Side-chain replacements in a minibinder for a thiamine phosphate synthase/TenI protein

The target was a thiamine phosphate synthase/TenI domain-containing protein from the Chlorobium/Pelodictyon group, possibly just one domain of it. The site was a largely helical surface mixing hydrophobic and charged side chains, and the binder was a helical protein of 70 residues. All structures and binding outcomes here came from prediction, with nothing measured.

Target sequence: MKASTTSSAPLPRIAVISSGTTPGQEGNRTESLLRGLAEAPPCMILIREKHLQGGKLFSLARDARELPLPAGSRLLVSERIDIALAGGLDGVHLPEEACSLHLLRQAAPSLIFGRSVHSLRDAVAAAEAGADYLFFSPVYSTPSKLAFGPPQGTEKLREACRAVSIPVYALGGISVERAKECMECGAWGIAAISLFSDSTDLPSTIETLYRTIA

Starting binder: KMTLEELLKIINNEEFIKYADELPSTGNLDSTELSPEEEKKLKEAALEQYNGSEEAADRLIKFVKAVLSQ

Here is the predicted structure of the unmutated complex.
């Protein structure tokens, strides 16, 4: 398998994150999500299935790679660099505490490496460590994050976007209405989970978002 | 410099973590190279993880060797 070297093309401004919330049923929802994405404008697609291990995650990654995703799409997996390599994916989204990104980069120079960050300091550190993009989260309140304190807010998003030169995706509580505000802060784009997984017309949702953030 | 143990934990897979715990008592946890025995065991674990795909397992082995050689 030839590694994709399409790094000369910019990353898509919309990142779709799969849901990893229900064991045993997530495969069908994720497969439906991926098929919908084949009919939509190109996105960055992050397979995030925390309940899948071993051969099941590998099979999902390989099946996703075989889908006729539109040109410009990027297909990544959460955490598992070995699955990104094994499945011929475009990259991996590493957790905030992941170490030694520069060593992983040198060993796999064609992979896209993403990081989640929750502060300005961590955004700068991840960019300096060689990340290709960042998820900055949570920008807005979400029910699942209320126990972890207030959201970062748009001012901290703006600060992070000004401090780094790599793409920053706003994540956490994103809606079509809020996406424009994130772009005004300097975000490269937006990322979401439920906005896309709960959509009844995924291509239309993505088309509307692209018009909104343009 | 990354050790084999550190790299296997970054892969974050239960079978690879189990493999690291079961390495022979040779001091290989500080190793910057794969011994033939380590490579064989790692490939066995990779084949299980990748549904028997030799190509996928070989990609992992190549990646591990590249990281350790730094």

At first, Tyr50 in the binder's third helix lay against the target's Phe58, Asp82, Ile83 and Ala86. The binder's fourth helix ran across Leu85 toward Ala107, while its Ile11 and Asn13 met Asp82 and Arg80. Each mutant was made from, and compared with, the best design so far, called the incumbent.

The first mutant carried Val67→Ile, and computed binding went down. Both side chains touched the target's Ala107 from the fourth helix, so the extra carbon gained no new partner. Elsewhere, the binder lost hydrogen bonds to Arg80 and Leu85, along with the contact between its Leu60 and the target's Asp82. The larger residue may have nudged the helix out of place.

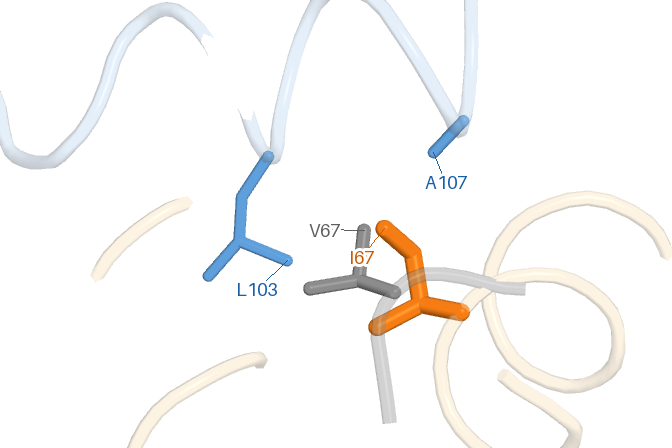
Val67→Ile near the target's Leu103 and Ala107, with the old side chain in gray, the new one in orange and target residues in blue. Each close-up shows one of several predicted models, with close polar atoms joined by dashes; only those that persist from model to model count as bonds in the text.

With Leu60→Lys, computed binding went down sharply. Leucine, also in the fourth helix, had rested against the target's Asp82. Lysine might have paired with that acid, but the mutant could not be placed reliably on the target. The position probably needed hydrophobic bulk more than a complementary charge.

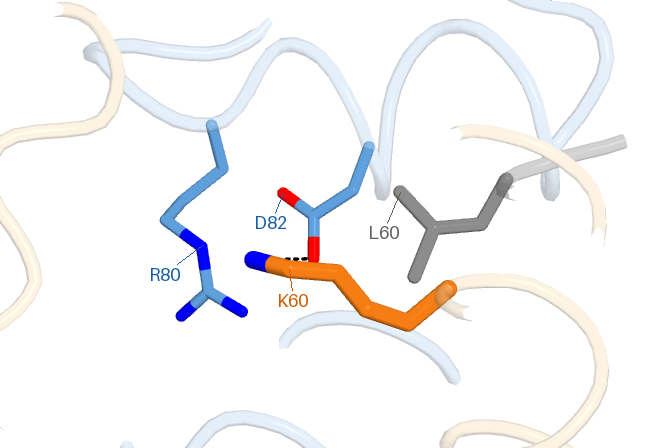
Leu60→Lys with the target's Arg80 and Asp82.

Ile11→Glu/Asn13→Ser/Tyr50→Phe sent computed binding far down. No dependable complex emerged, so only the old contacts offered clues. Glutamate brought a negative charge to a position beside the target's Asp82, serine shortened the loop residue touching Arg80, and phenylalanine removed the hydroxyl suited to hydrogen bonding with Asp82. The mutant could not show which replacement mattered.

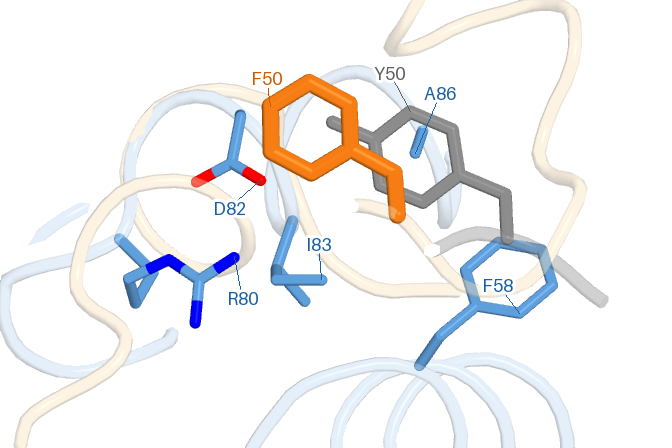
Tyr50→Phe overlaid on the incumbent's pose, among the target's Phe58, Arg80, Asp82, Ile83 and Ala86.

The next mutant, Ala56→Tyr/Arg59→Gln/Gln70→Arg, took computed binding a long way down, and the binder shifted. In the fourth helix, Tyr56 reached the target's Phe58, Ile83 and Asp82, while binder Tyr50 lost Phe58. Gln59 touched Ala86 but lacked arginine's hydrogen bonds to the backbone of Leu85 and Ala86. At the binder's tail, Arg70 traded a bond to Leu103 for bonds to Gln106 and Ala107. The new ring may have crowded out its neighbor, though its effect was not isolated.

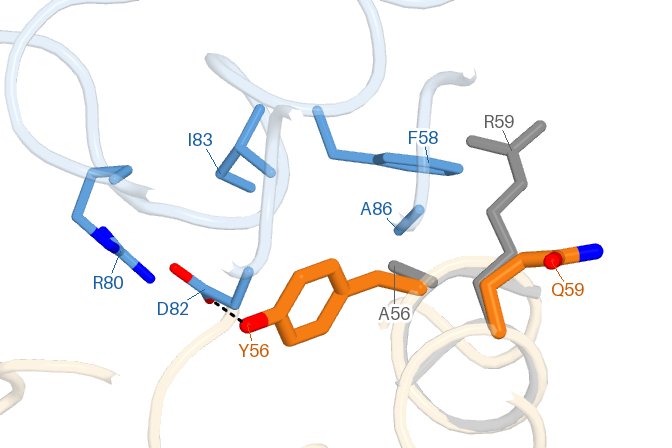
Ala56→Tyr and Arg59→Gln near the target's Phe58, Asp82, Ile83 and Ala86, with the old binder overlaid on the new pose.

For Ile10→Val/Tyr50→Phe/Ala56→Gly, computed binding went up, and this mutant became the incumbent. In the first helix, Val10 settled against the target's Cys99, which isoleucine had only grazed. Phe50 kept tyrosine's packing partners without its hydrogen bond to Asp82. Gly56 gave up Phe58 and most of its contact with Ala86. Meanwhile, binder Arg59 swapped its hydrogen bond to Leu85 for packing, and Phe63 reached Leu104. Smaller side chains may have let the surfaces fit more closely, but the credit belonged to the set.

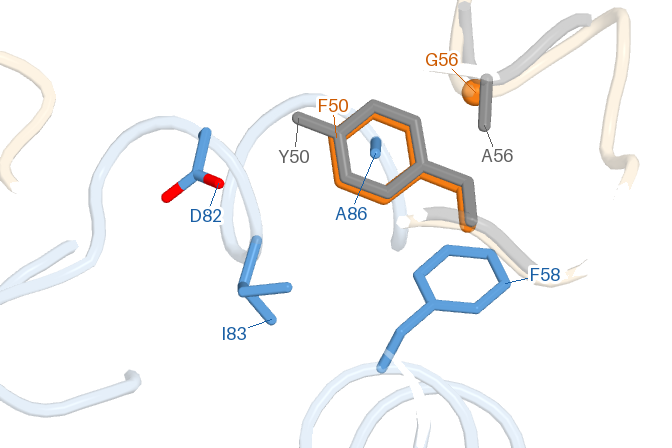
Tyr50→Phe and Ala56→Gly beside the target's Phe58, Asp82, Ile83 and Ala86.

Computed binding went down steeply with Asn13→Ser. In the new incumbent, this loop asparagine lay against the target's Arg80 and hydrogen bonded to Asp82. The mutant had no credible docked position. Serine is polar too, but was perhaps too short to serve both target residues.

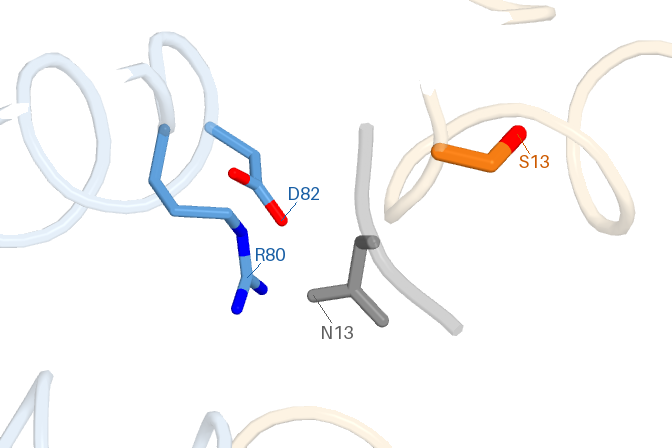
Asn13→Ser next to the target's Arg80 and Asp82.

Phe50→Trp/Arg59→Leu/Ala66→Tyr drove computed binding well down, leaving the binder's placement uncertain. Larger rings replaced residues that had already fitted against the target, Phe50 by Phe58 and Ile83, and Ala66 by Ala107. Leucine also could not supply arginine's side-chain hydrogen bond to the Ala86 backbone. Crowding, the lost bond or both could have been responsible.

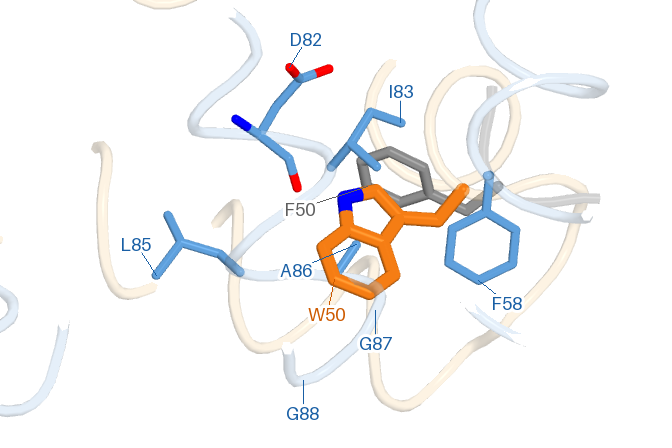
Phe50→Trp overlaid on the incumbent's pose, near the target's Phe58, Asp82, Ile83, Leu85 and Ala86.

Under Asn13→Asp/Arg59→Lys/Val67→Glu, computed binding went down by a wide margin. The prediction settled on no trustworthy arrangement. Aspartate at position 13 could no longer donate a side-chain hydrogen bond to the target's Asp82 and might have repelled it. Lysine kept arginine's charge with less reach toward Ala86, and glutamate put a charge against nonpolar Ala107. Any of these may have contributed.

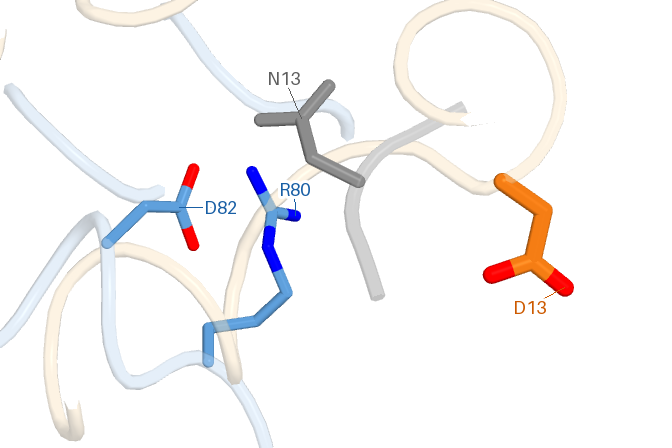
Asn13→Asp overlaid on the incumbent's pose, beside the target's Arg80 and Asp82.

Phe16→Gln left computed binding about level, and the incumbent stayed. The ring in the second helix had leaned on the target's Asp82, whereas glutamine only brushed Arg80. Binder Asn13 lost its contacts, but Asn12 met Arg80, Ile11 formed a backbone hydrogen bond with Ile81, and Met2 reached Leu104. The rearrangement apparently made up for the losses, suggesting that this region had more than one workable fit.

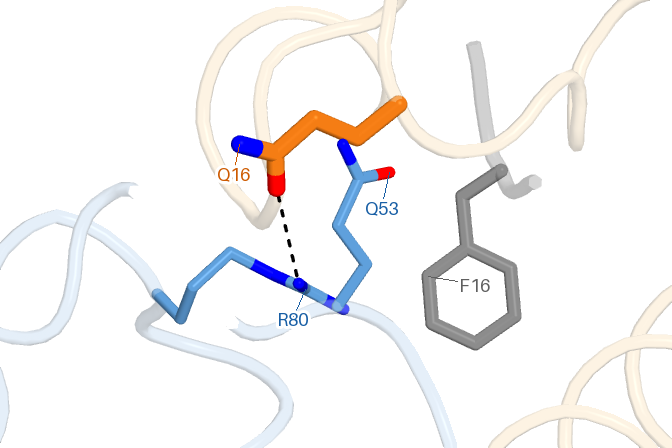
Phe16→Gln near the target's Gln53 and Arg80, with the old binder overlaid on the new pose.

Asn13→Gln/Gly56→Ala/Val67→Ala brought computed binding down. Gln13 left the target's Arg80 and Asp82 and scarcely reached Glu79, while binder Ile11 also came away from Asp82. Ala56 regained packing on Phe58 and Ala86, but Ala67 nearly lost Ala107. The losses seemed to outweigh the restored contact, though they could not be ranked individually.

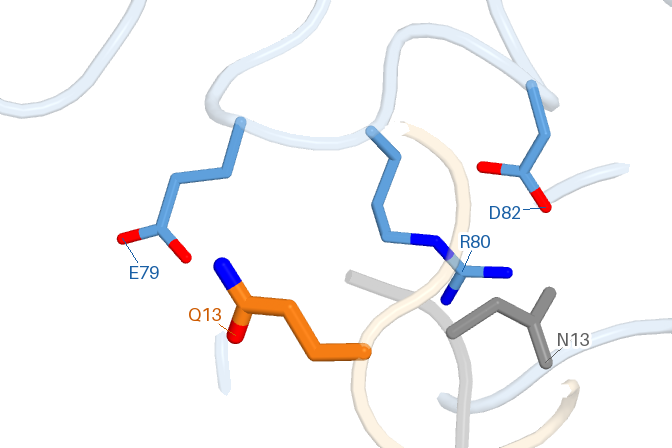
Asn13→Gln among the target's Glu79, Arg80 and Asp82.

When the replacement was Phe63→Tyr, computed binding went down. From the fourth helix, phenylalanine had nestled among the target's Ile81, Leu85, Leu104, Ala107 and Ala108. Tyrosine kept only Leu85, and contacts elsewhere were reshuffled. Burying a hydroxyl without a partner is costly, which probably kept the ring out of this hydrophobic pocket.

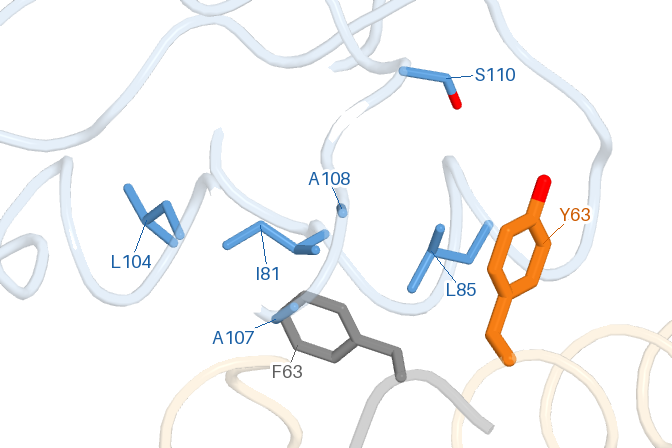
Phe63→Tyr with the target's Ile81, Leu85, Leu104, Ala107 and Ala108.

Leu60→Ala pushed computed binding down heavily. Alanine hardly reached the target's Asp82. Despite new contacts with Arg80 and Gly54, the binder lost Phe16's packing on Asp82, Arg59's bond to Ala86 and Val67's contact with Ala107. Taken with the lysine result, this suggested that leucine's nonpolar bulk supported the surrounding interface.

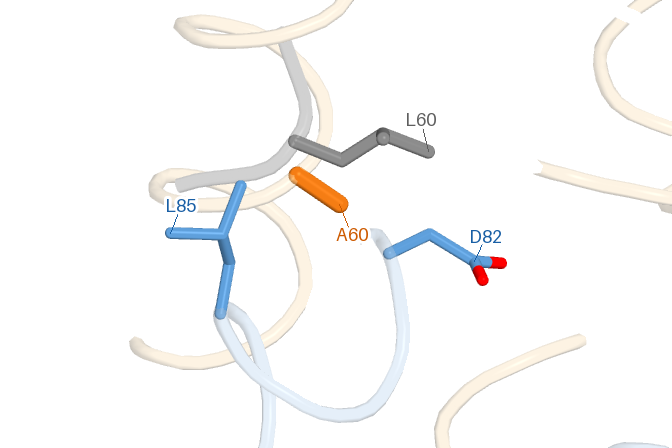
Leu60→Ala near the target's Asp82 and Leu85.

With Ile11→Phe, computed binding went up, making this the new incumbent. Isoleucine in the first helix had touched the target's Asp82, and phenylalanine kept that contact while extending to Ile81. The ring likely covered more of the hydrophobic surface that binder Phe63 also used.

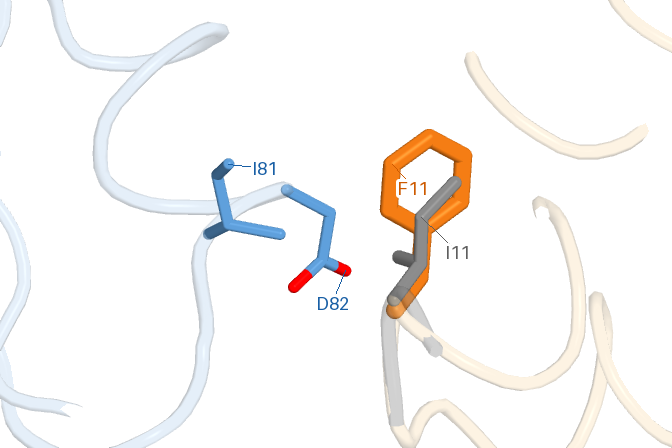
Ile11→Phe beside the target's Ile81 and Asp82.

Asn13→Ser/Phe16→Leu/Glu38→Ile moved computed binding down. Ser13 hydrogen bonded to the target's Arg80 but lost Asp82, which Leu16 only skimmed. Position 38, in the third helix, had no lasting target contact before or after. Binder Gln49 gained bonds to Arg80 and Asp82, perhaps explaining why the drop was milder than with Asn13→Ser alone, although the incumbent also differed.

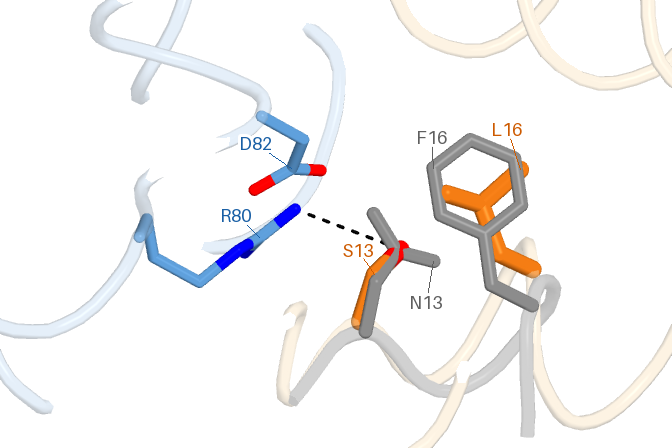
Asn13→Ser and Phe16→Leu near the target's Arg80 and Asp82.

Computed binding went down for Phe16→Leu on its own. Leucine largely gave up the ring's contact with the target's Asp82. Glutamine had lost that contact too without a net penalty, so the difference may have been that leucine brought no compensating rearrangement.

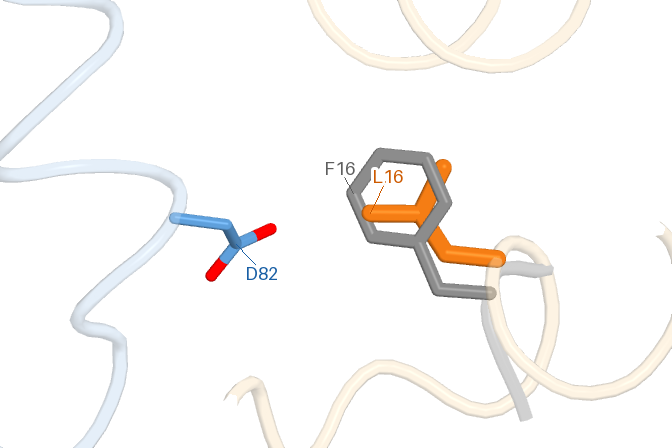
Phe16→Leu next to the target's Asp82.

The best design overall carried Ile10→Val/Ile11→Phe/Tyr50→Phe/Ala56→Gly. Its computed binding was far above that of the starting binder, and its interface was predicted with confidence.

Final binder: KMTLEELLKVFNNEEFIKYADELPSTGNLDSTELSPEEEKKLKEAALEQFNGSEEGADRLIKFVKAVLSQ

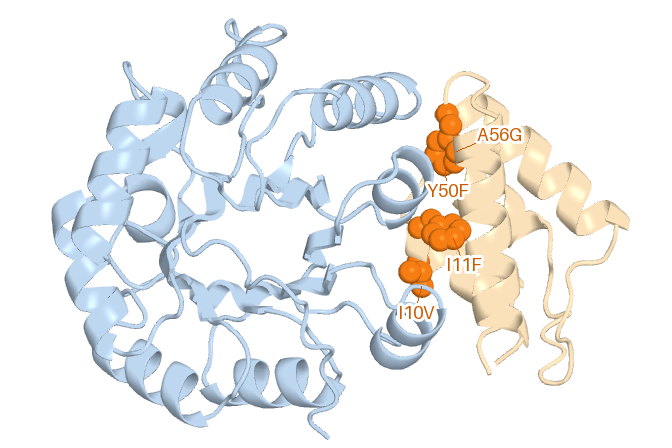
The whole final complex, with the target in pale blue, the binder in pale orange and side chains that differ from the start as orange spheres.

For this target, the predictions favored hydrophobic side chains of the right size around the helix running from Ile81 to Ala86. On the binder, that meant Phe63 in the pocket by Leu85 and Leu104, Phe11 against Ile81, Leu60 against Asp82 and Val67 against Ala107. Phe50 on the Phe58 patch was favored as part of a set with Val10 and Gly56. The best design's polar contacts included Asn13 bonding to Asp82, Arg59 to the Ala86 backbone, and the unvaried Gln49 and Asn51 to Gly55. Position 16 accepted phenylalanine or glutamine.

The predictions argued against a hydroxyl on ring 63, lysine or alanine at 60, isoleucine at 67, serine at 13 and leucine at 16. With less certainty, since these appeared only in combinations, they also discouraged bulkier rings at 50, 56 and 66, acids at 11, 13 and 67, and replacing Arg59.